Client: Which surface does this binder cover? The target is the pathogenicity locus protein from Verrucomicrobiota, possibly just one domain of it.

Target sequence: MAVLKREKKTDYAALSSSFMRIPQMKVDVARCLLDIGLTQVYQLEGRAPDSLLAEIKARKDNVREDVIAYLRMAVYFAENQPPDVRKLYPTEWM

Starting binder: MSERMRRARAFIREQPGMTANQLVQLFAHELLEPPTPERRAFIRETVEAAGIDPEAFFRRLAREAAQ

Predicted structure:
């Protein structure tokens, strides 16, 4: 059986989303947030990152292990304006 | 100029004020091959127009493309 070759395809809608305003955000995580029905950063206020991850996993296969870090960072960003710029790295939320 | 380059250019034109983060994701995903001189020049011009240091941008782009 031949090894399946995956093509990267630019998700322009996710790339355009307001979630991409979050520093260090990745387009595939922004896509996850859109897929669970969120469209704006302010909608992350008051959301539990683990609950968001559970919603994402209910709809998608093969969710990367580090997505939770991006969700924690994103919720922090939404709830803390102005944010502490030192916290705007996914590695701070592993 | 390749179709992927034309598409990226068109998208940038429609999105005023693209951030460094958006540009990294766009170029890592849309331009999958190592940069040719033409692609490198296009990327450099784009990031310079956005006020971004192109050498720092290329280092970040290389990290993103390796993922």
């Amino acid at each position: 059986m031949a090894v399946l070759k995956r093509e990267k395809k630019t998700d322009y809608a996710a790339l355009s989303s307001s979630f991409m305003r979050i520093p260090q955000m990745k387009v595939d995580v922004a896509r996850c947030l859109l897929d669970i029905g969120l469209t704006q950063v302010y909608q992350l206020e008051g959301r539990a990152p683990d609950s968001l991850l559970a919603e994402i996993k209910a709809r998608k296969d093969n969710v990367r292990e580090d997505v939770i870090a991006y969700l924690r960072m994103a919720v922090y960003f939404a709830e803390n304006q102005p944010p502490d710029v030192r916290k705007l790295y996914p590695t701070e939320w592993m | 100029m390749s179709e992927r380059m034309r598409r990226a250019r068109a998208f940038i034109r429609e999105q005023p004020g693209m951030t460094a983060n958006q540009l990294v994701q766009l170029f890592a995903h849309e331009l999958l091959e190592p940069p040719t001189p033409e692609r490198r020049a296009f990327i450099r011009e784009t990031v310079e127009a956005a006020g971004i240091d192109p050498e720092a941008f290329f280092r970040r782009l290389a990290r993103e493309a390796a993922q």

Consultant: It covers helices and loops near the target's N-terminus. Binder F11 and L26 rest on target Y12 and L15, while binder Q22 and Q25 lie against target M20. Binder E30 hydrogen-bonds to target T10 and Y12, and binder E64 pairs with target K26. All structures and binding changes here are computational predictions, not observations.

Client: How does a candidate with Q25R in the binder's second helix fare?

Consultant: It comes out far behind the starting design in the prediction. Glutamine lies against target M20 and V27 and hydrogen-bonds to the V27 backbone. With arginine, no reliable binding arrangement emerges; a longer, charged side chain may fit this partly hydrophobic spot poorly.

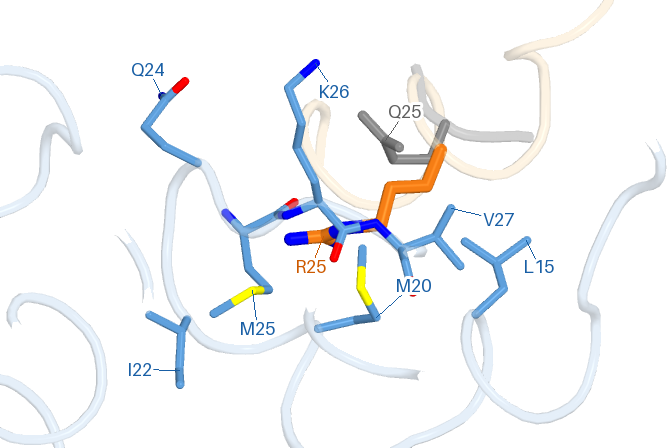
Q25R laid onto the earlier pose near target M20 and V27, with the old side chain gray, the new one orange and target residues blue. Dashes in these pictures mark polar contacts in a single prediction; the text counts only contacts that most of the models share.

Client: What about T19V, in a binder loop?

Consultant: That is predicted to be deleterious. Threonine only grazes target M20, yet with valine the binder's placement becomes uncertain. The two are similar in size, so the missing hydroxyl may matter, perhaps for capping the second helix.

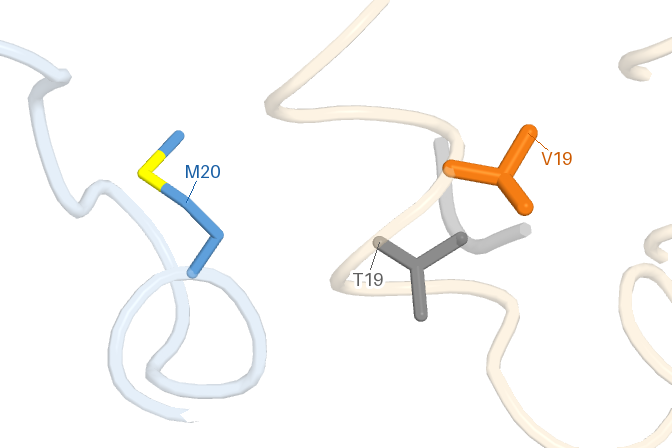
T19V beside target M20.

Client: And Q22D, in the second helix?

Consultant: The prediction puts it far behind. Glutamine hydrogen-bonds to the backbone of target L15 and rests on M20. Aspartate, which yields no dependable complex, is shorter and lacks an amide hydrogen to donate, so it probably cannot keep that bond.

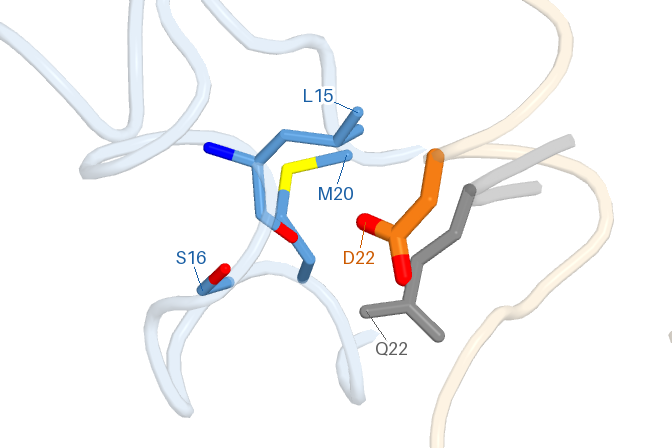
Q22D laid onto the earlier pose near target L15, S16 and M20.

Client: What does R60I do in the fourth helix?

Consultant: It comes out behind in the prediction, with no trustworthy placement. The arginine merely brushes target Q24, so the contacts do little to explain the loss.

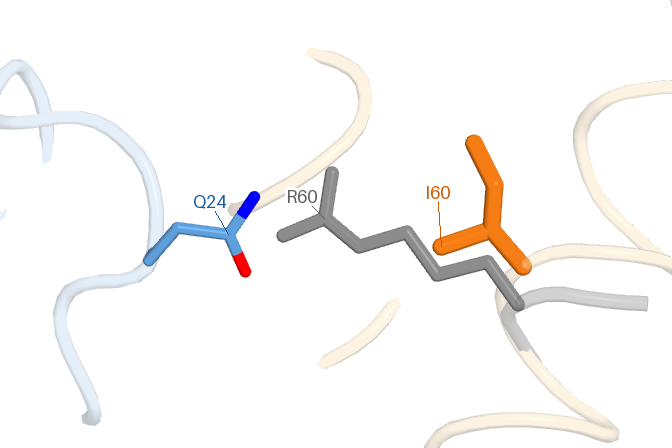
R60I near target Q24.

Client: Suppose R7Y, A8R, E64P and Q67R come together.

Consultant: The set is predicted to be strongly deleterious, leaving the complex unresolved. Binder R7 lay against target Y12, A8 skimmed it, and E64 and Q67 both bonded to target K26. Proline removes a salt bridge and may disrupt the fourth helix, but no single change can be blamed.

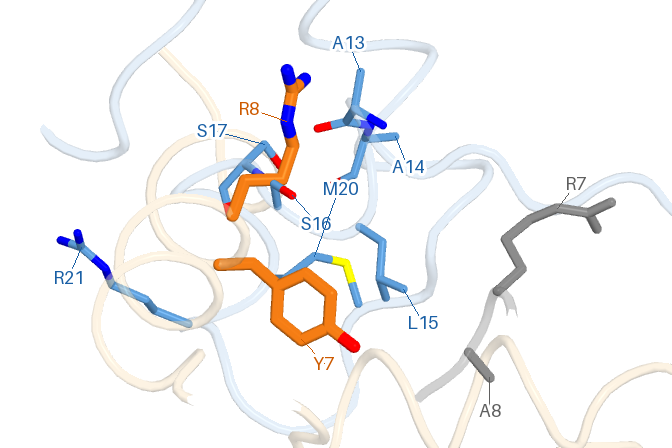
A8R and R7Y laid onto the earlier pose near target L15, S16 and M20.

Client: How about R7F, L26A, A28Y and E64D?

Consultant: This candidate falls behind in the prediction, and its docking is uncertain. Alanine would fill less of the space binder L26 occupies against target Y12 and L15. That is a plausible cost, though R7's contact with Y12 and E64's with target K26 are also at stake.

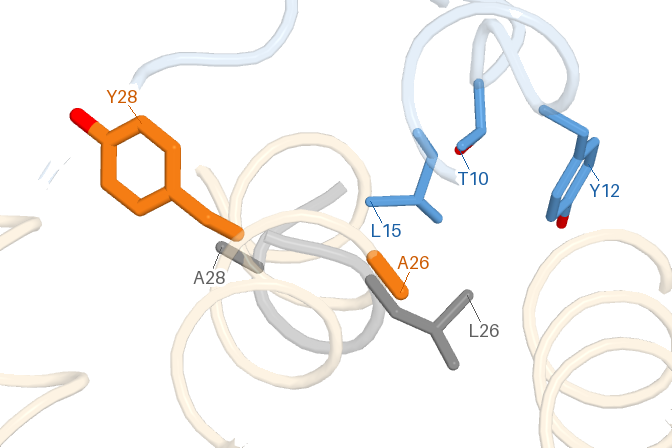
L26A and A28Y with target T10, Y12 and L15.

Client: And T19S, A28V, H29E and E64D?

Consultant: Together they come out far ahead in the prediction, giving a new best design so far. Binder S19 grazes target R21 as well as M20, and V28, like the alanine, makes no lasting contact. H29 lay against target K8 and T10; E29 keeps only T10. D64 preserves the salt bridge to target K26. An extra acid may suit this lysine-rich surface, but the credit belongs to the group, and all four carry forward.

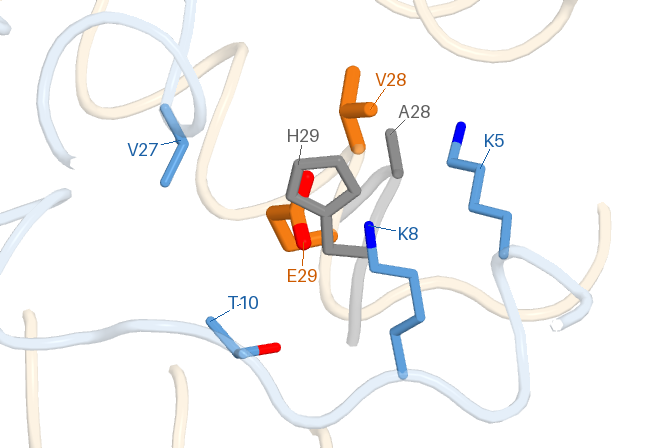
H29E and A28V with target K5, K8, T10 and V27.

Client: On that design, what do R4T, S19A, Q22N and L26M do?

Consultant: They are predicted to be highly deleterious, with no convincing complex. Binder R4 and S19 touched the target only lightly. Asparagine may be too short for Q22's bond to the target L15 backbone, and methionine reshapes the packing on target Y12 and L15, but these effects cannot be separated.

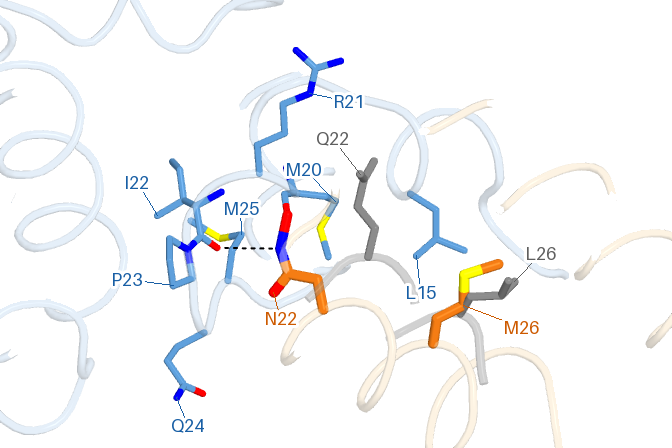
Q22N and L26M with target L15, M20 and R21.

Client: What about F11E alone, in the first helix?

Consultant: It comes out behind the best design so far in the prediction. Phenylalanine covers target Y12, L15 and S16. Glutamate keeps Y12 and hydrogen-bonds to S16, as binder Q15 now does too. However, it gives up L15, and binder L26 loses target Y12. The new polar bonds apparently do not repay the lost hydrophobic packing.

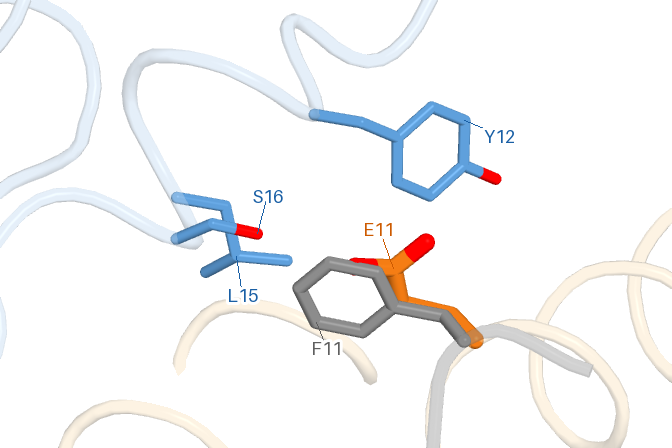
F11E with target Y12, L15 and S16.

Client: And F11L with E29Y, L32F and F58L?

Consultant: The prediction leaves that candidate far behind, without a credible docking. It shrinks the side chain covering target Y12 and L15 and puts rings where binder E29 met target T10 and binder L32 met target R6. F58 had no regular target contact. Any of the four could contribute.

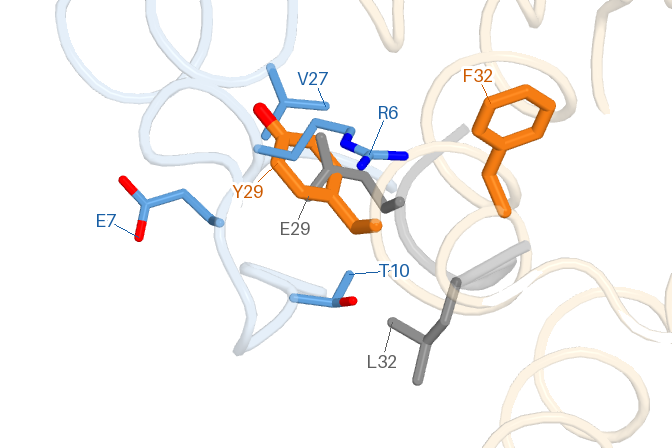
E29Y and L32F with target R6, E7, T10 and V27.

Client: How does E29F do by itself?

Consultant: It is predicted to be strongly deleterious. Glutamate rests on target T10, whereas phenylalanine only skims K9 and T10. Binder Q25 gains contact with target K26 and a bond to the V27 backbone, evidently not enough. I infer that a polar side chain, perhaps especially an acid, suits these lysine-rich surroundings better.

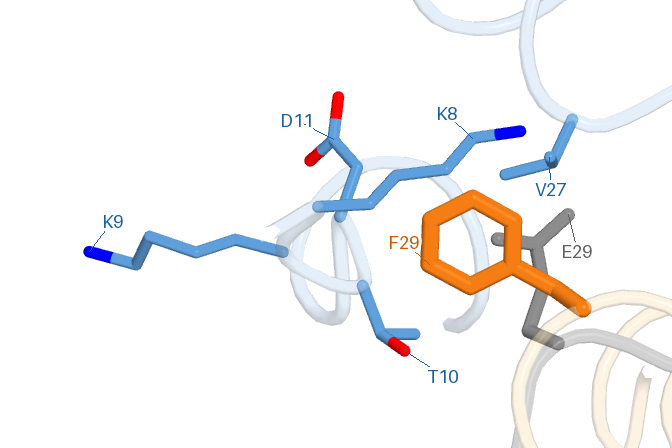
E29F with target K8, K9 and T10.

Client: What about A8F, G17N, V28A and L32F?

Consultant: In the prediction they land far behind, with the binder's position unsettled. Binder G17 and V28 had no consistent target contact, A8 grazed target Y12, and L32 lay on target R6. The new rings might crowd the interface, though the cause is unclear.

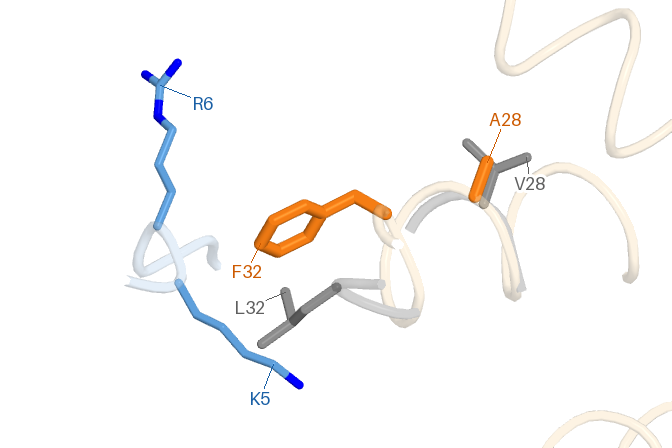
L32F and V28A with target K5 and R6.

Client: And R39Q, in the third helix?

Consultant: That is predicted to be strongly beneficial, and it carries forward into the best design so far. Neither side chain keeps contact with the target, so the interface offers no direct explanation. Removing a positive charge might ease repulsion from the basic site, but that is conjecture.

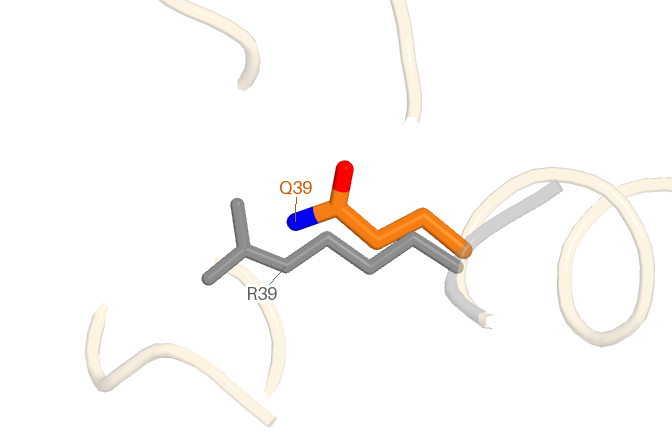
R39Q, with no target residue close enough to be drawn.

Client: What does A8M do in the first helix?

Consultant: It comes out far behind in the prediction. Methionine, like alanine, just brushes target Y12, and binder R7 and E30 even gain packing on that tyrosine. The contacts do not explain the loss, and show that more touching need not mean stronger predicted binding.

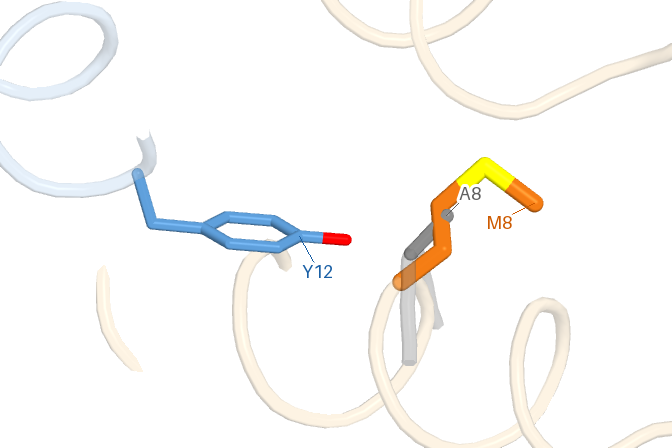
A8M beside target Y12.

Client: And D64A, in the fourth helix?

Consultant: The change is predicted to be deleterious. Aspartate forms a salt bridge with target K26, while alanine is uncharged and hardly reaches it. Losing that pairing is the likely cost.

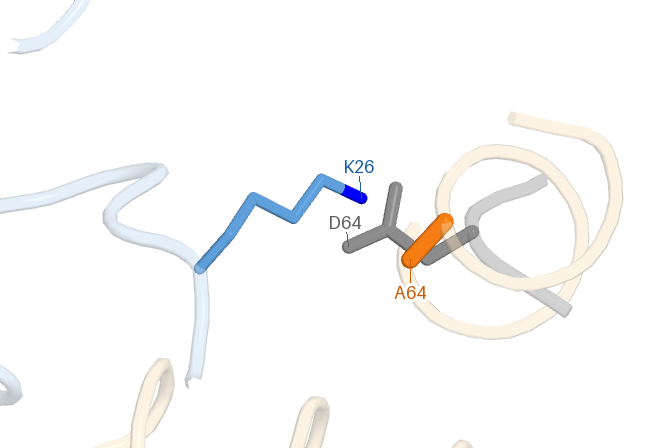
D64A beside target K26.

Client: How about Q15E, E29F, L31A and R63A?

Consultant: That candidate trails far behind in the prediction and has no reliable placement. Binder Q15 and L31 had only glancing contacts, but E29 lay against target T10 and V27, and R63 hydrogen-bonded to target Q24. E29F was costly alone on an earlier design, so it may contribute here.

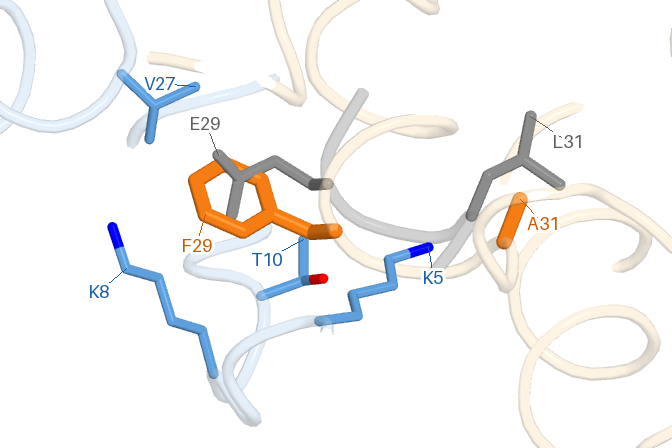
E29F and L31A with target K5, K8, T10 and V27.

Client: What about L31M, in the loop after the second helix?

Consultant: It is predicted to be deleterious. Leucine grazes target K5, and methionine makes no lasting contact. So faint a touch hardly accounts for the result; leucine may also help shape the loop.

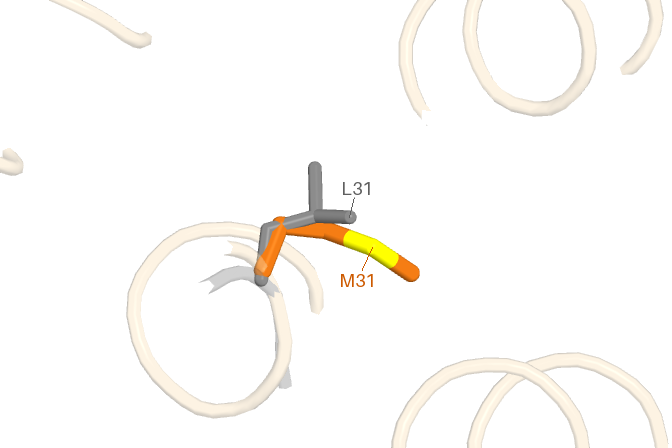
L31M, with no target residue close enough to be drawn.

Client: And F11I, G17W, Q25Y and L32Y?

Consultant: They come out far behind in the prediction, yielding no dependable complex. All four positions engage the target: binder F11 covers Y12, L15 and S16, G17's backbone bonds to R21, Q25 rests on M20, and L32 meets K5 and R6. Three new aromatics could crowd these contacts, but none is tested alone.

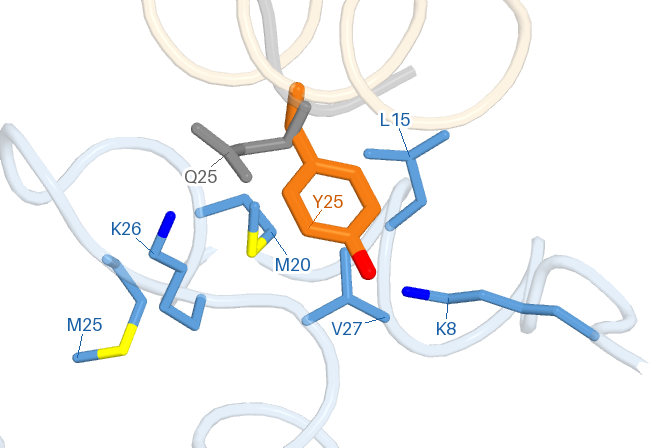
Q25Y with target L15, M20 and V27.

Client: What do N21S, Q22K, L32I and R60F do?

Consultant: The combination is predicted to be highly deleterious, and the docking is again uncertain. Binder N21 hydrogen-bonds to the backbones of target M20, I22 and M25, a network serine probably cannot span. Q22's bond to the target L15 backbone is also at risk, along with L32's packing and R60's faint contact, so blame stays unassigned.

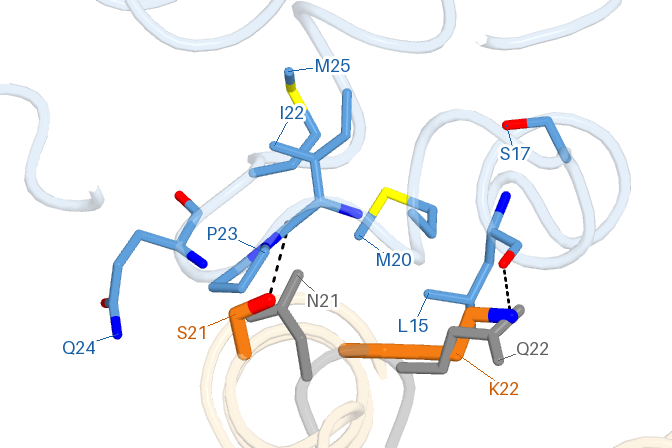
N21S and Q22K with target L15, M20, I22 and M25.

Client: Which design is best overall?

Consultant: The one carrying T19S, A28V, H29E, R39Q and E64D. It comes out far ahead of the start in the prediction, with a confidently modelled interface.

Final binder: MSERMRRARAFIREQPGMSANQLVQLFVEELLEPPTPEQRAFIRETVEAAGIDPEAFFRRLARDAAQ

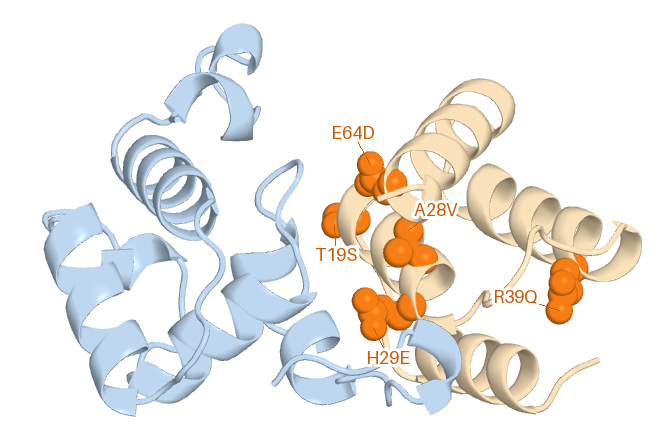
The whole final complex, with the target pale blue, the binder pale orange and side chains differing from the start as orange spheres.

Client: So what does this target want from a binder?

Consultant: The predictions favor hydrophobic cover over target Y12 and L15, supplied by binder F11 and L26. Beside it, they favor neutral amides: binder N21 and Q22 bonding to the target backbone, and Q25 resting on target M20. Acids suit the edges, with binder E29 against target T10, E30 bonding to T10 and Y12, and D64 pairing with K26. Binder L32 on target K5 and R6, and binder R63 on target Q24, add further contacts. The support for N21, L26, L32 and R63 comes only from modelled contacts and grouped changes, and E30 is never varied.

Away from the main contacts, the predictions favor a small hydroxyl side chain at binder position 19, glutamine over arginine at 39, and keeping A8, L31 and R60. They argue against an acid at 11 or 22, arginine at 25, phenylalanine at 29, and removing the charge at 64.